The binder covers a mostly helical surface on a winged helix DNA-binding protein from Robbsia andropogonis, where hydrophobic side chains lie among charged and polar ones. Every structure and outcome here is a computed prediction, untested by experiment.

Target: MKSQQDPCTTNPSPRAASRYVNFLQTAQGRAPDANLPALDPVEERLLQVIILKNVAGERLGVRDVIHDETLGSSSMLHRRITAMRKKGWLQLDNTEDARRKRVALTEAAMQYLDWLGSCILDAAQ

Starting binder: MSFREIVEAAVELLEEIAEELGLNTEEAKREIEDFEREARRGPDTRESLALFIVIFMELGDRFLAAASS

Computed backbone of the complex, before any changes:
Amino acid sequence: MKSQQDPCTTNPSPRAASRYVNFLQTAQGRAPDANLPALDPVEERLLQVIILKNVAGERLGVRDVIHDETLGSSSMLHRRITAMRKKGWLQLDNTEDARRKRVALTEAAMQYLDWLGSCILDAAQ
Amino acid sequence: MSFREIVEAAVELLEEIAEELGLNTEEAKREIEDFEREARRGPDTRESLALFIVIFMELGDRFLAAASS
């Protein structure tokens, strides 16, 4: 027996931090049939706030989001919401008040997040 | 795909990352416990799951950043 190419070290399971980094790389790589451009950090923060408010049952209009001073200037936030709509992450839904529309995630965005959930299961082994 | 299973997996992964990176602090433990408690408190809906996936990624990124000093 002369297996010199088997080093004295074993190949352990990937470390948790490495599994998390691989998860992030998978998320950025996108599924081939997903056509959802990546968000920058500000847009990710906006996404989180919008989902949180929607889960709470709030009907957020664009005006409500851009006047949240914790997120930044209203002109910057308006541009970012517009960009997220063009990227296919956000949409405006009708409400019972015809003068107001609600900011919501698109079905494509929800499907992408569903897929990320399965990736988290994989990363945790 | 169960919301509960994904939250449990996320909690396990965050705990392992914190231990592996030496972030053994009451603050890190508290952040993970708060994440799990809020997920458990919220409705079991697709939208709630989406929210907690995004929060999970924020926490994971902060753990990596804290270890990089």

Replacements are always in the binder. Each variant is built on and compared with the incumbent, the best design so far.

## Variant 1

What do I6M, E20Q, R46K and F56L do together?

Prediction: The modelled interaction gets weaker. Q20 loses hydrogen bonds to the backbone of target A16 and A17, K46 keeps only one of arginine's two salt bridges, and L56 leaves target Y20 and F23. Any of these could contribute.

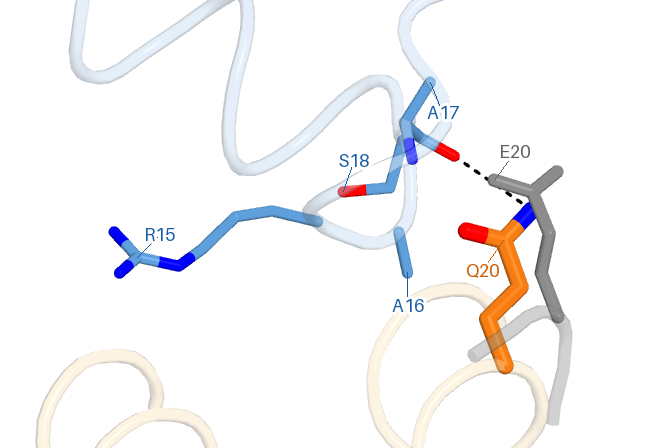
E20Q near target R15, A16, A17 and S18, with the old side chain gray, the new one orange and target residues blue. In every panel, a dashed line is a polar contact in that particular model; the text counts only contacts that most of the models share.

## Variant 2

What happens when R46E reverses a charge in helix 3?

Prediction: Predicted binding is reduced. Arginine pairs with target E107 and D114. Glutamate loses both salt bridges and puts negative charge beside D114, suggesting that this acidic patch needs a positive partner.

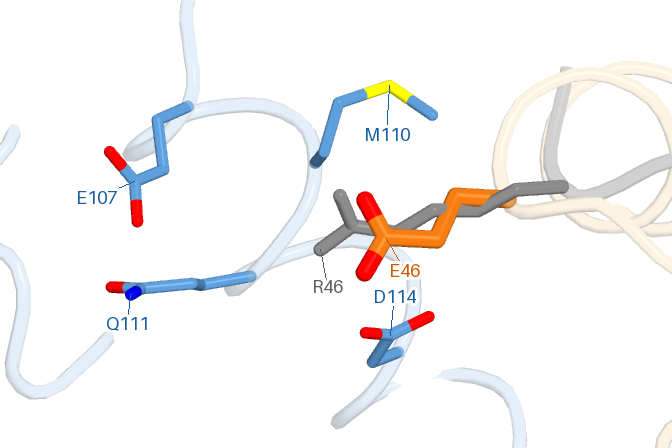
R46E with target E107, M110, Q111 and D114.

## Variant 3

How does helix 1 take A9L, L13V, E16K and I17M?

Prediction: The modelled interface deteriorates sharply. L9 and V13 trade their earlier contacts for target A124, while K16 loses the salt bridge to target R19, which a positive side chain cannot form.

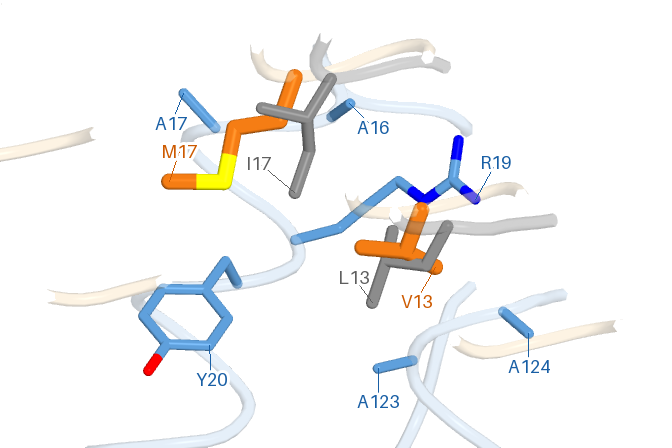
L13V and I17M with target A16, A17, R19, Y20, A123 and A124.

## Variant 4

What follows from L13I, P43F, I53L and V54A?

Prediction: Predicted affinity decreases greatly. I13 reaches more target residues, but loop residue 43 leaves target V55, and L53 loses target G117 and I120. The individual effects cannot be separated here.

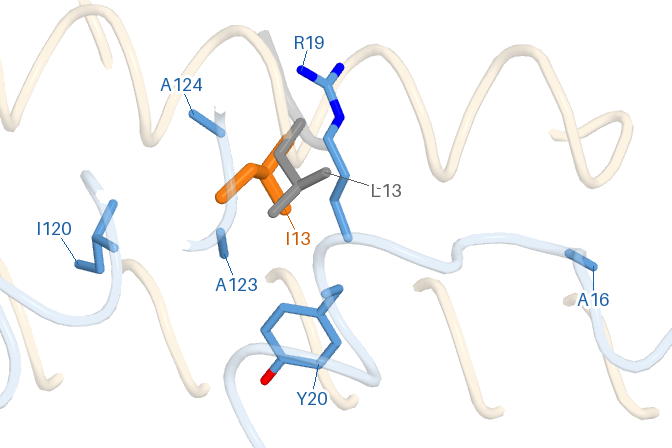
L13I with target A16, R19, Y20, I120, A123 and A124.

## Variant 5

Where do I6F, E16A, R46M and L64A leave the design?

Prediction: It scores far below the incumbent. Neutral A16 and M46 in the binder give up their salt bridges, F6 retains only target I120, and the short A64 no longer reaches target Y20.

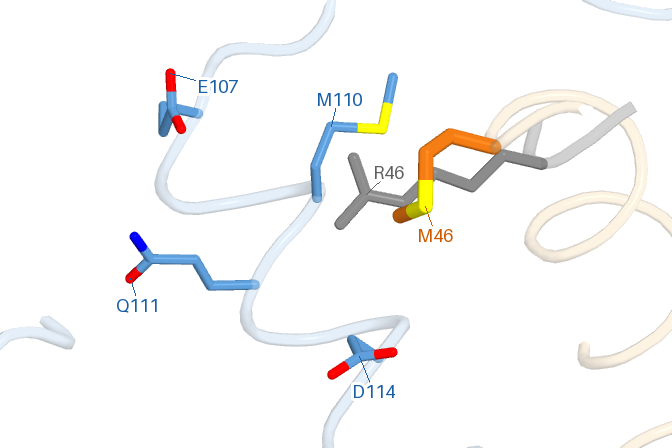
R46M with target E107, M110, Q111 and D114.

## Variant 6

Does the bulk of L13W matter?

Prediction: Predicted binding is essentially unchanged. Tryptophan adds contacts with target R19, Y20, F23 and I120 and a hydrogen bond to the target's A16 backbone, while binder A9 loses target L121. Wider contact brings no clear gain, and leucine stays.

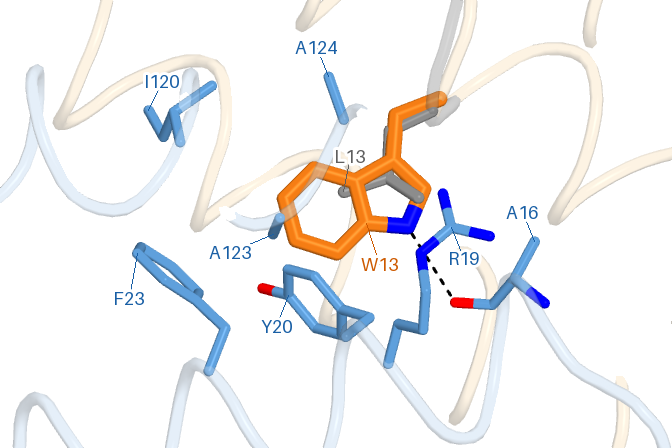
L13W with target A16, R19, Y20, F23, I120, A123 and A124.

## Variant 7

What does I53M do in the middle of helix 3?

Prediction: The modelled interaction gets much weaker. Isoleucine rests against target L113, L116, G117 and I120; methionine exchanges L113 for F23. That hardly explains so large a drop, though a flexible, unbranched chain may fit less snugly.

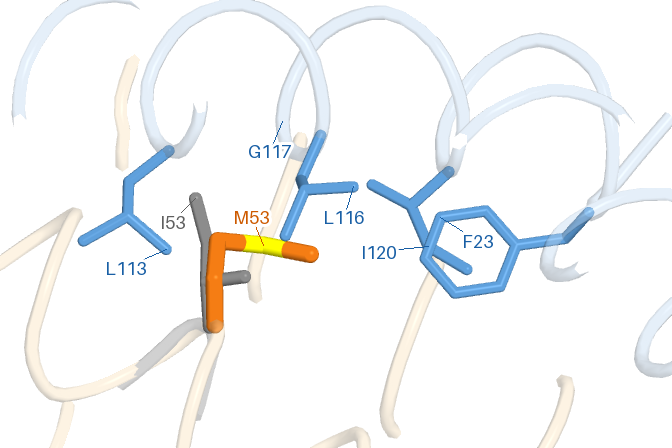
I53M with target F23, L113, L116, G117 and I120.

## Variant 8

How do A9Y, A10L, P43E and S48I fare?

Prediction: The variant scores far below the incumbent, and its placement on the target is uncertain. Larger residues replace the alanines near target L121 and I120, so crowding is one possible cause.

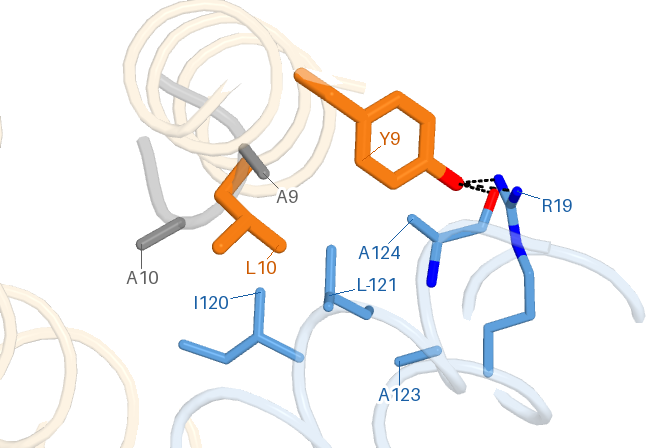
A9Y and A10L with target R19, I120, L121, A123 and A124.

## Variant 9

What is the effect of I6Q, E16D, A50D and L64V?

Prediction: Predicted binding is greatly reduced. D16 still pairs with target R19, but Q6 loses target I120, D50 loses target M110, and V64 only grazes target Y20. Polar groups at 6 and 50 probably suit their hydrophobic surroundings poorly.

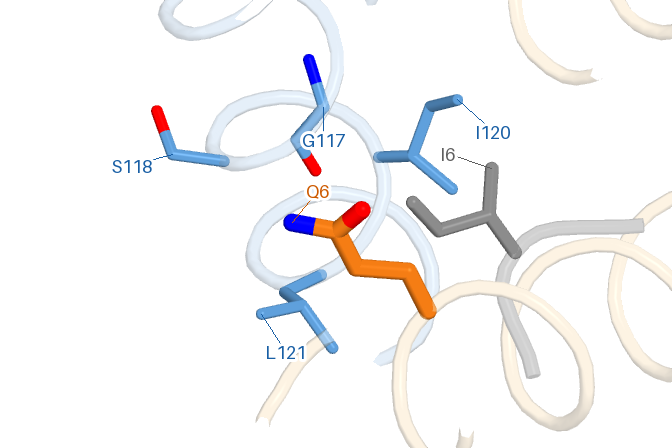
I6Q with target G117, S118, I120 and L121.

## Variant 10

What comes of I6V, A10W, L13K and E16D?

Prediction: Predicted affinity decreases steeply, and no reliable arrangement emerges. Lysine brings charge where leucine met target A16 and A123, and tryptophan adds bulk near target I120. Either might disrupt packing.

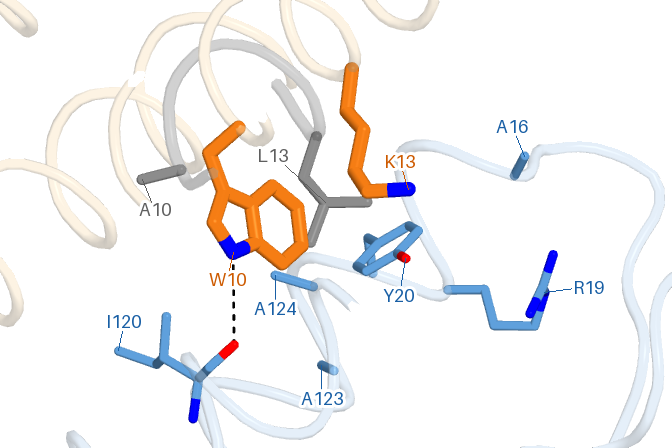
L13K and A10W with target A16, R19, Y20, I120, A123 and A124.

## Variant 11

How does the complex respond to E16F, A50R, F56L and E58D?

Prediction: The modelled interface deteriorates severely, leaving new contacts unknown. F16 cannot form the salt bridge to target R19, and R50 puts a long, charged chain where alanine met target M110 and L113.

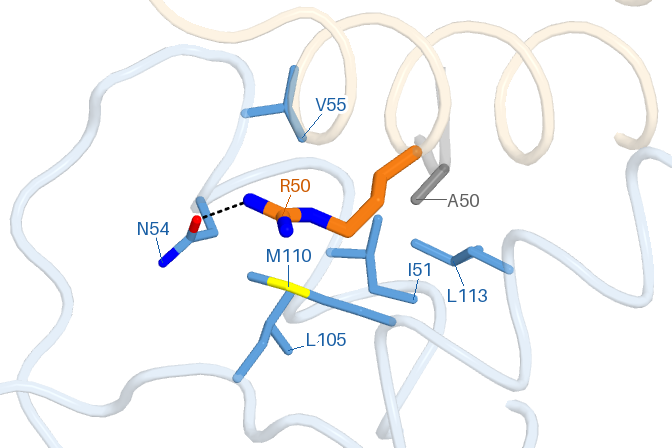
A50R with target I51, N54, V55, L105, M110 and L113.

## Variant 12

Does trimming helix 3 with I55V make a difference?

Prediction: The variant scores about level with the incumbent. Both side chains merely brush target Q48, so the missing methyl group probably matters little. Isoleucine stays.

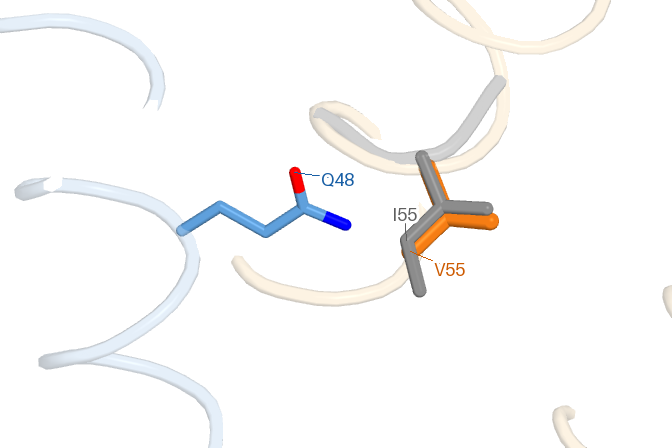
I55V with target Q48.

## Variant 13

What does A9F do alone?

Prediction: Predicted affinity decreases. The ring keeps target L121 and adds A124, but binder L13 loses target A123. Extra bulk may nudge helix 1 out of position.

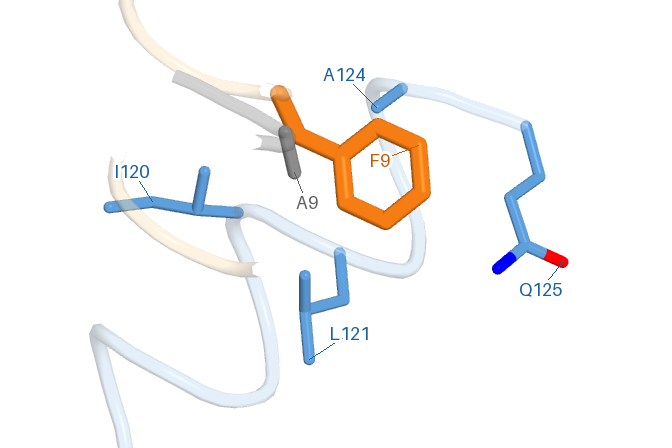
A9F with target I120, L121, A124 and Q125.

## Variant 14

What results from E16K, R46N, F56Q and E58Q?

Prediction: The modelled interaction gets far weaker, with no dependable binding position. The replacements remove the charges that paired with target R19, E107 and D114, along with the ring lying against target Y20, F23 and I120.

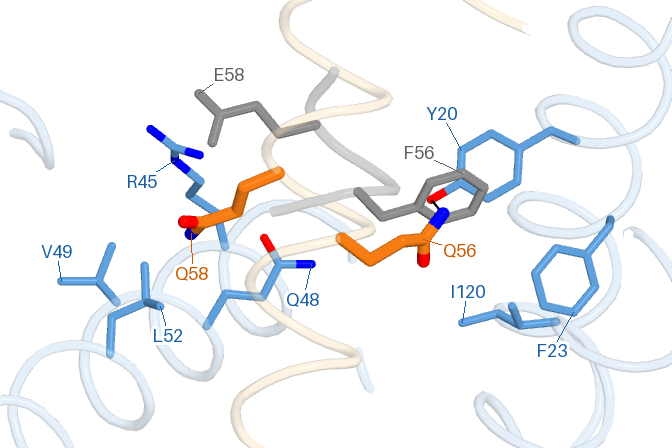
F56Q and E58Q with target Y20, F23, R45, Q48, V49, L52 and I120.

## Variant 15

What does L13I do by itself?

Prediction: Predicted binding is improved, and this becomes the incumbent. Isoleucine leaves target A16, keeps A123 and gains R19, Y20 and A124. Binder E12 now pairs with target R19, although binder E20 and E58 lose hydrogen bonds. Since tryptophan also spread widely without benefit, shape probably matters more than reach. Variant 4 evidently masked this gain.

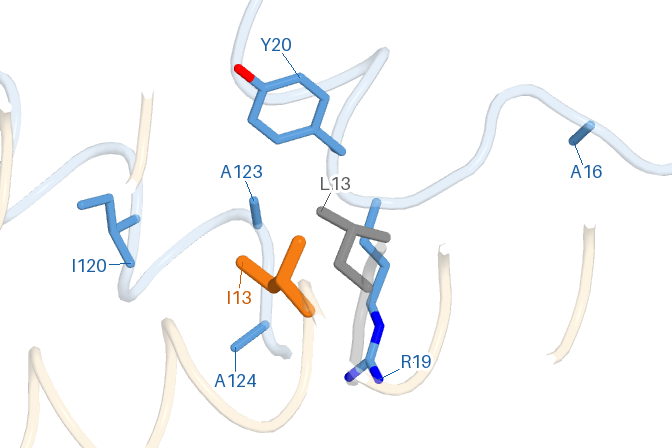
L13I with target A16, R19, Y20, I120, A123 and A124.

## Variant 16

How do E16Y, I55Y, E58I and D61V compare?

Prediction: They score far below the incumbent. Y16 touches target R19 without a salt bridge, and V61 loses the hydrogen bonds to target Y20. New packing between I58 and target Q48 apparently cannot compensate.

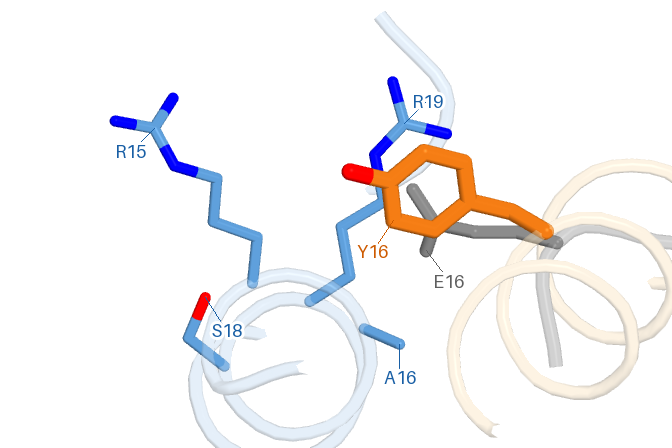
E16Y with target R15, A16, S18 and R19.

## Variant 17

What happens with I53V?

Prediction: Predicted affinity holds about steady, and isoleucine stays. Valine loses target G117 but keeps L116 and I120. Like isoleucine, and unlike methionine or leucine, it branches next to the backbone, which may be what this site favors.

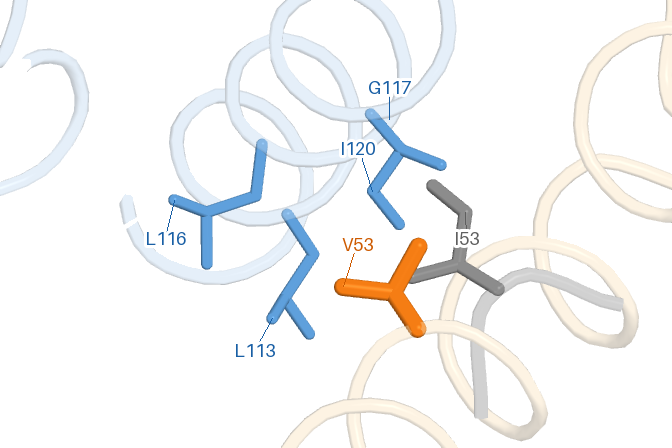
I53V with target L113, L116, G117 and I120.

## Variant 18

What do I6L, A50L, I53M and F56K produce?

Prediction: Predicted binding is sharply reduced, and the docking is uncertain. I53M was already costly alone. L50 may also crowd target M110 and L113, while K56 brings charge to the hydrophobic patch around target F23.

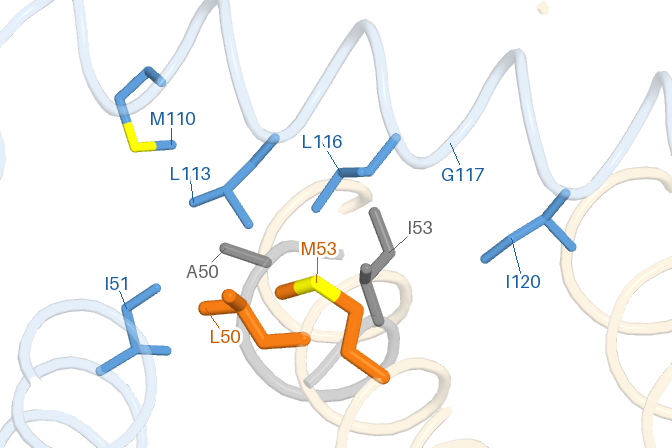
I53M and A50L, laid onto the earlier design's pose, with target I51, M110, L113, L116, G117 and I120.

## Variant 19

What is the outcome of I6V, E16D, M57K and E58Q?

Prediction: The modelled interaction gets stronger, and all four replacements carry forward. K57 trades packing against target F23 for a salt bridge with target E44. Q58 hydrogen-bonds to target Q48 and the E44 backbone, where glutamate had no steady contact. V6 keeps target I120 and L121, and D16 still pairs with target R19. The new polar contacts are a plausible cause, but no replacement is isolated.

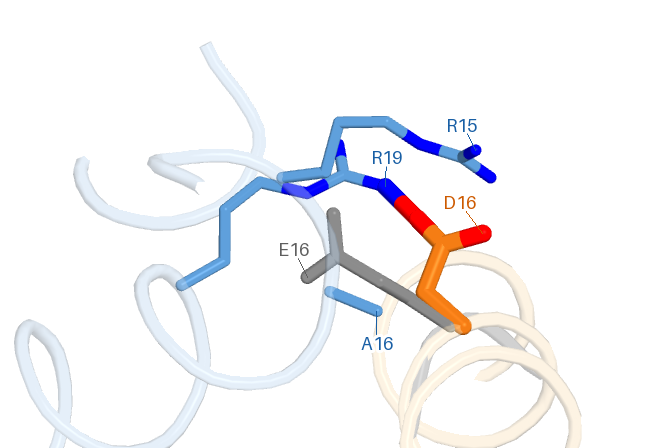
E16D, with the old binder laid onto the new pose, beside target R15, A16 and R19.

## What the target wants

Variant 19 is the best design overall. It carries I6V, L13I, E16D, M57K and E58Q, scores above the start, and has a confidently predicted interface.

Final binder: MSFREVVEAAVEILEDIAEELGLNTEEAKREIEDFEREARRGPDTRESLALFIVIFKQLGDRFLAAASS

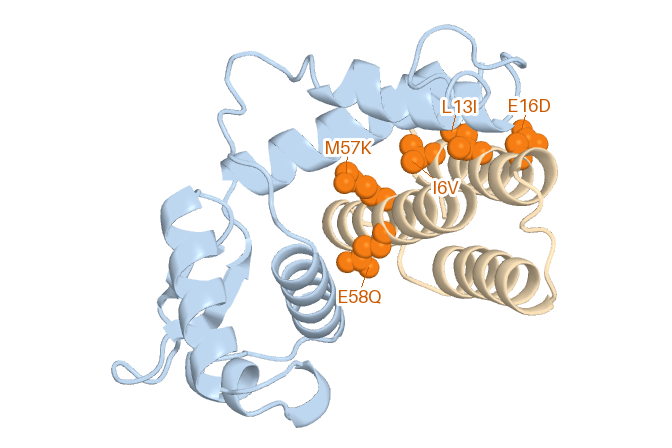
The whole final complex, with the target pale blue, the binder pale orange and side chains that differ from the start as orange spheres.

The predictions favor a compact hydrophobic center. In binder helix 1, that means valine or isoleucine at 6 and alanine at 9 against target I120 and L121, with isoleucine at 13 against target Y20, A123 and A124. In helix 3, it means isoleucine or valine at 53 against target L116 and I120. Alanine at 50 and phenylalanine at 56 also look worth keeping, though they were only replaced in combinations.

Around that center, the predictions favor matched charges and hydrogen bonds: binder R46 for target E107 and D114, acids at 12 and 16 for target R19, and D61 for target Y20. Binder K57 and Q58, as part of a group, suit target E44 and Q48.

The clearest things to avoid, by these predictions, are an acid at 46, methionine at 53 and a large ring at 9. Charge in the hydrophobic center also looks risky, and touching more of the target does not by itself improve predicted binding.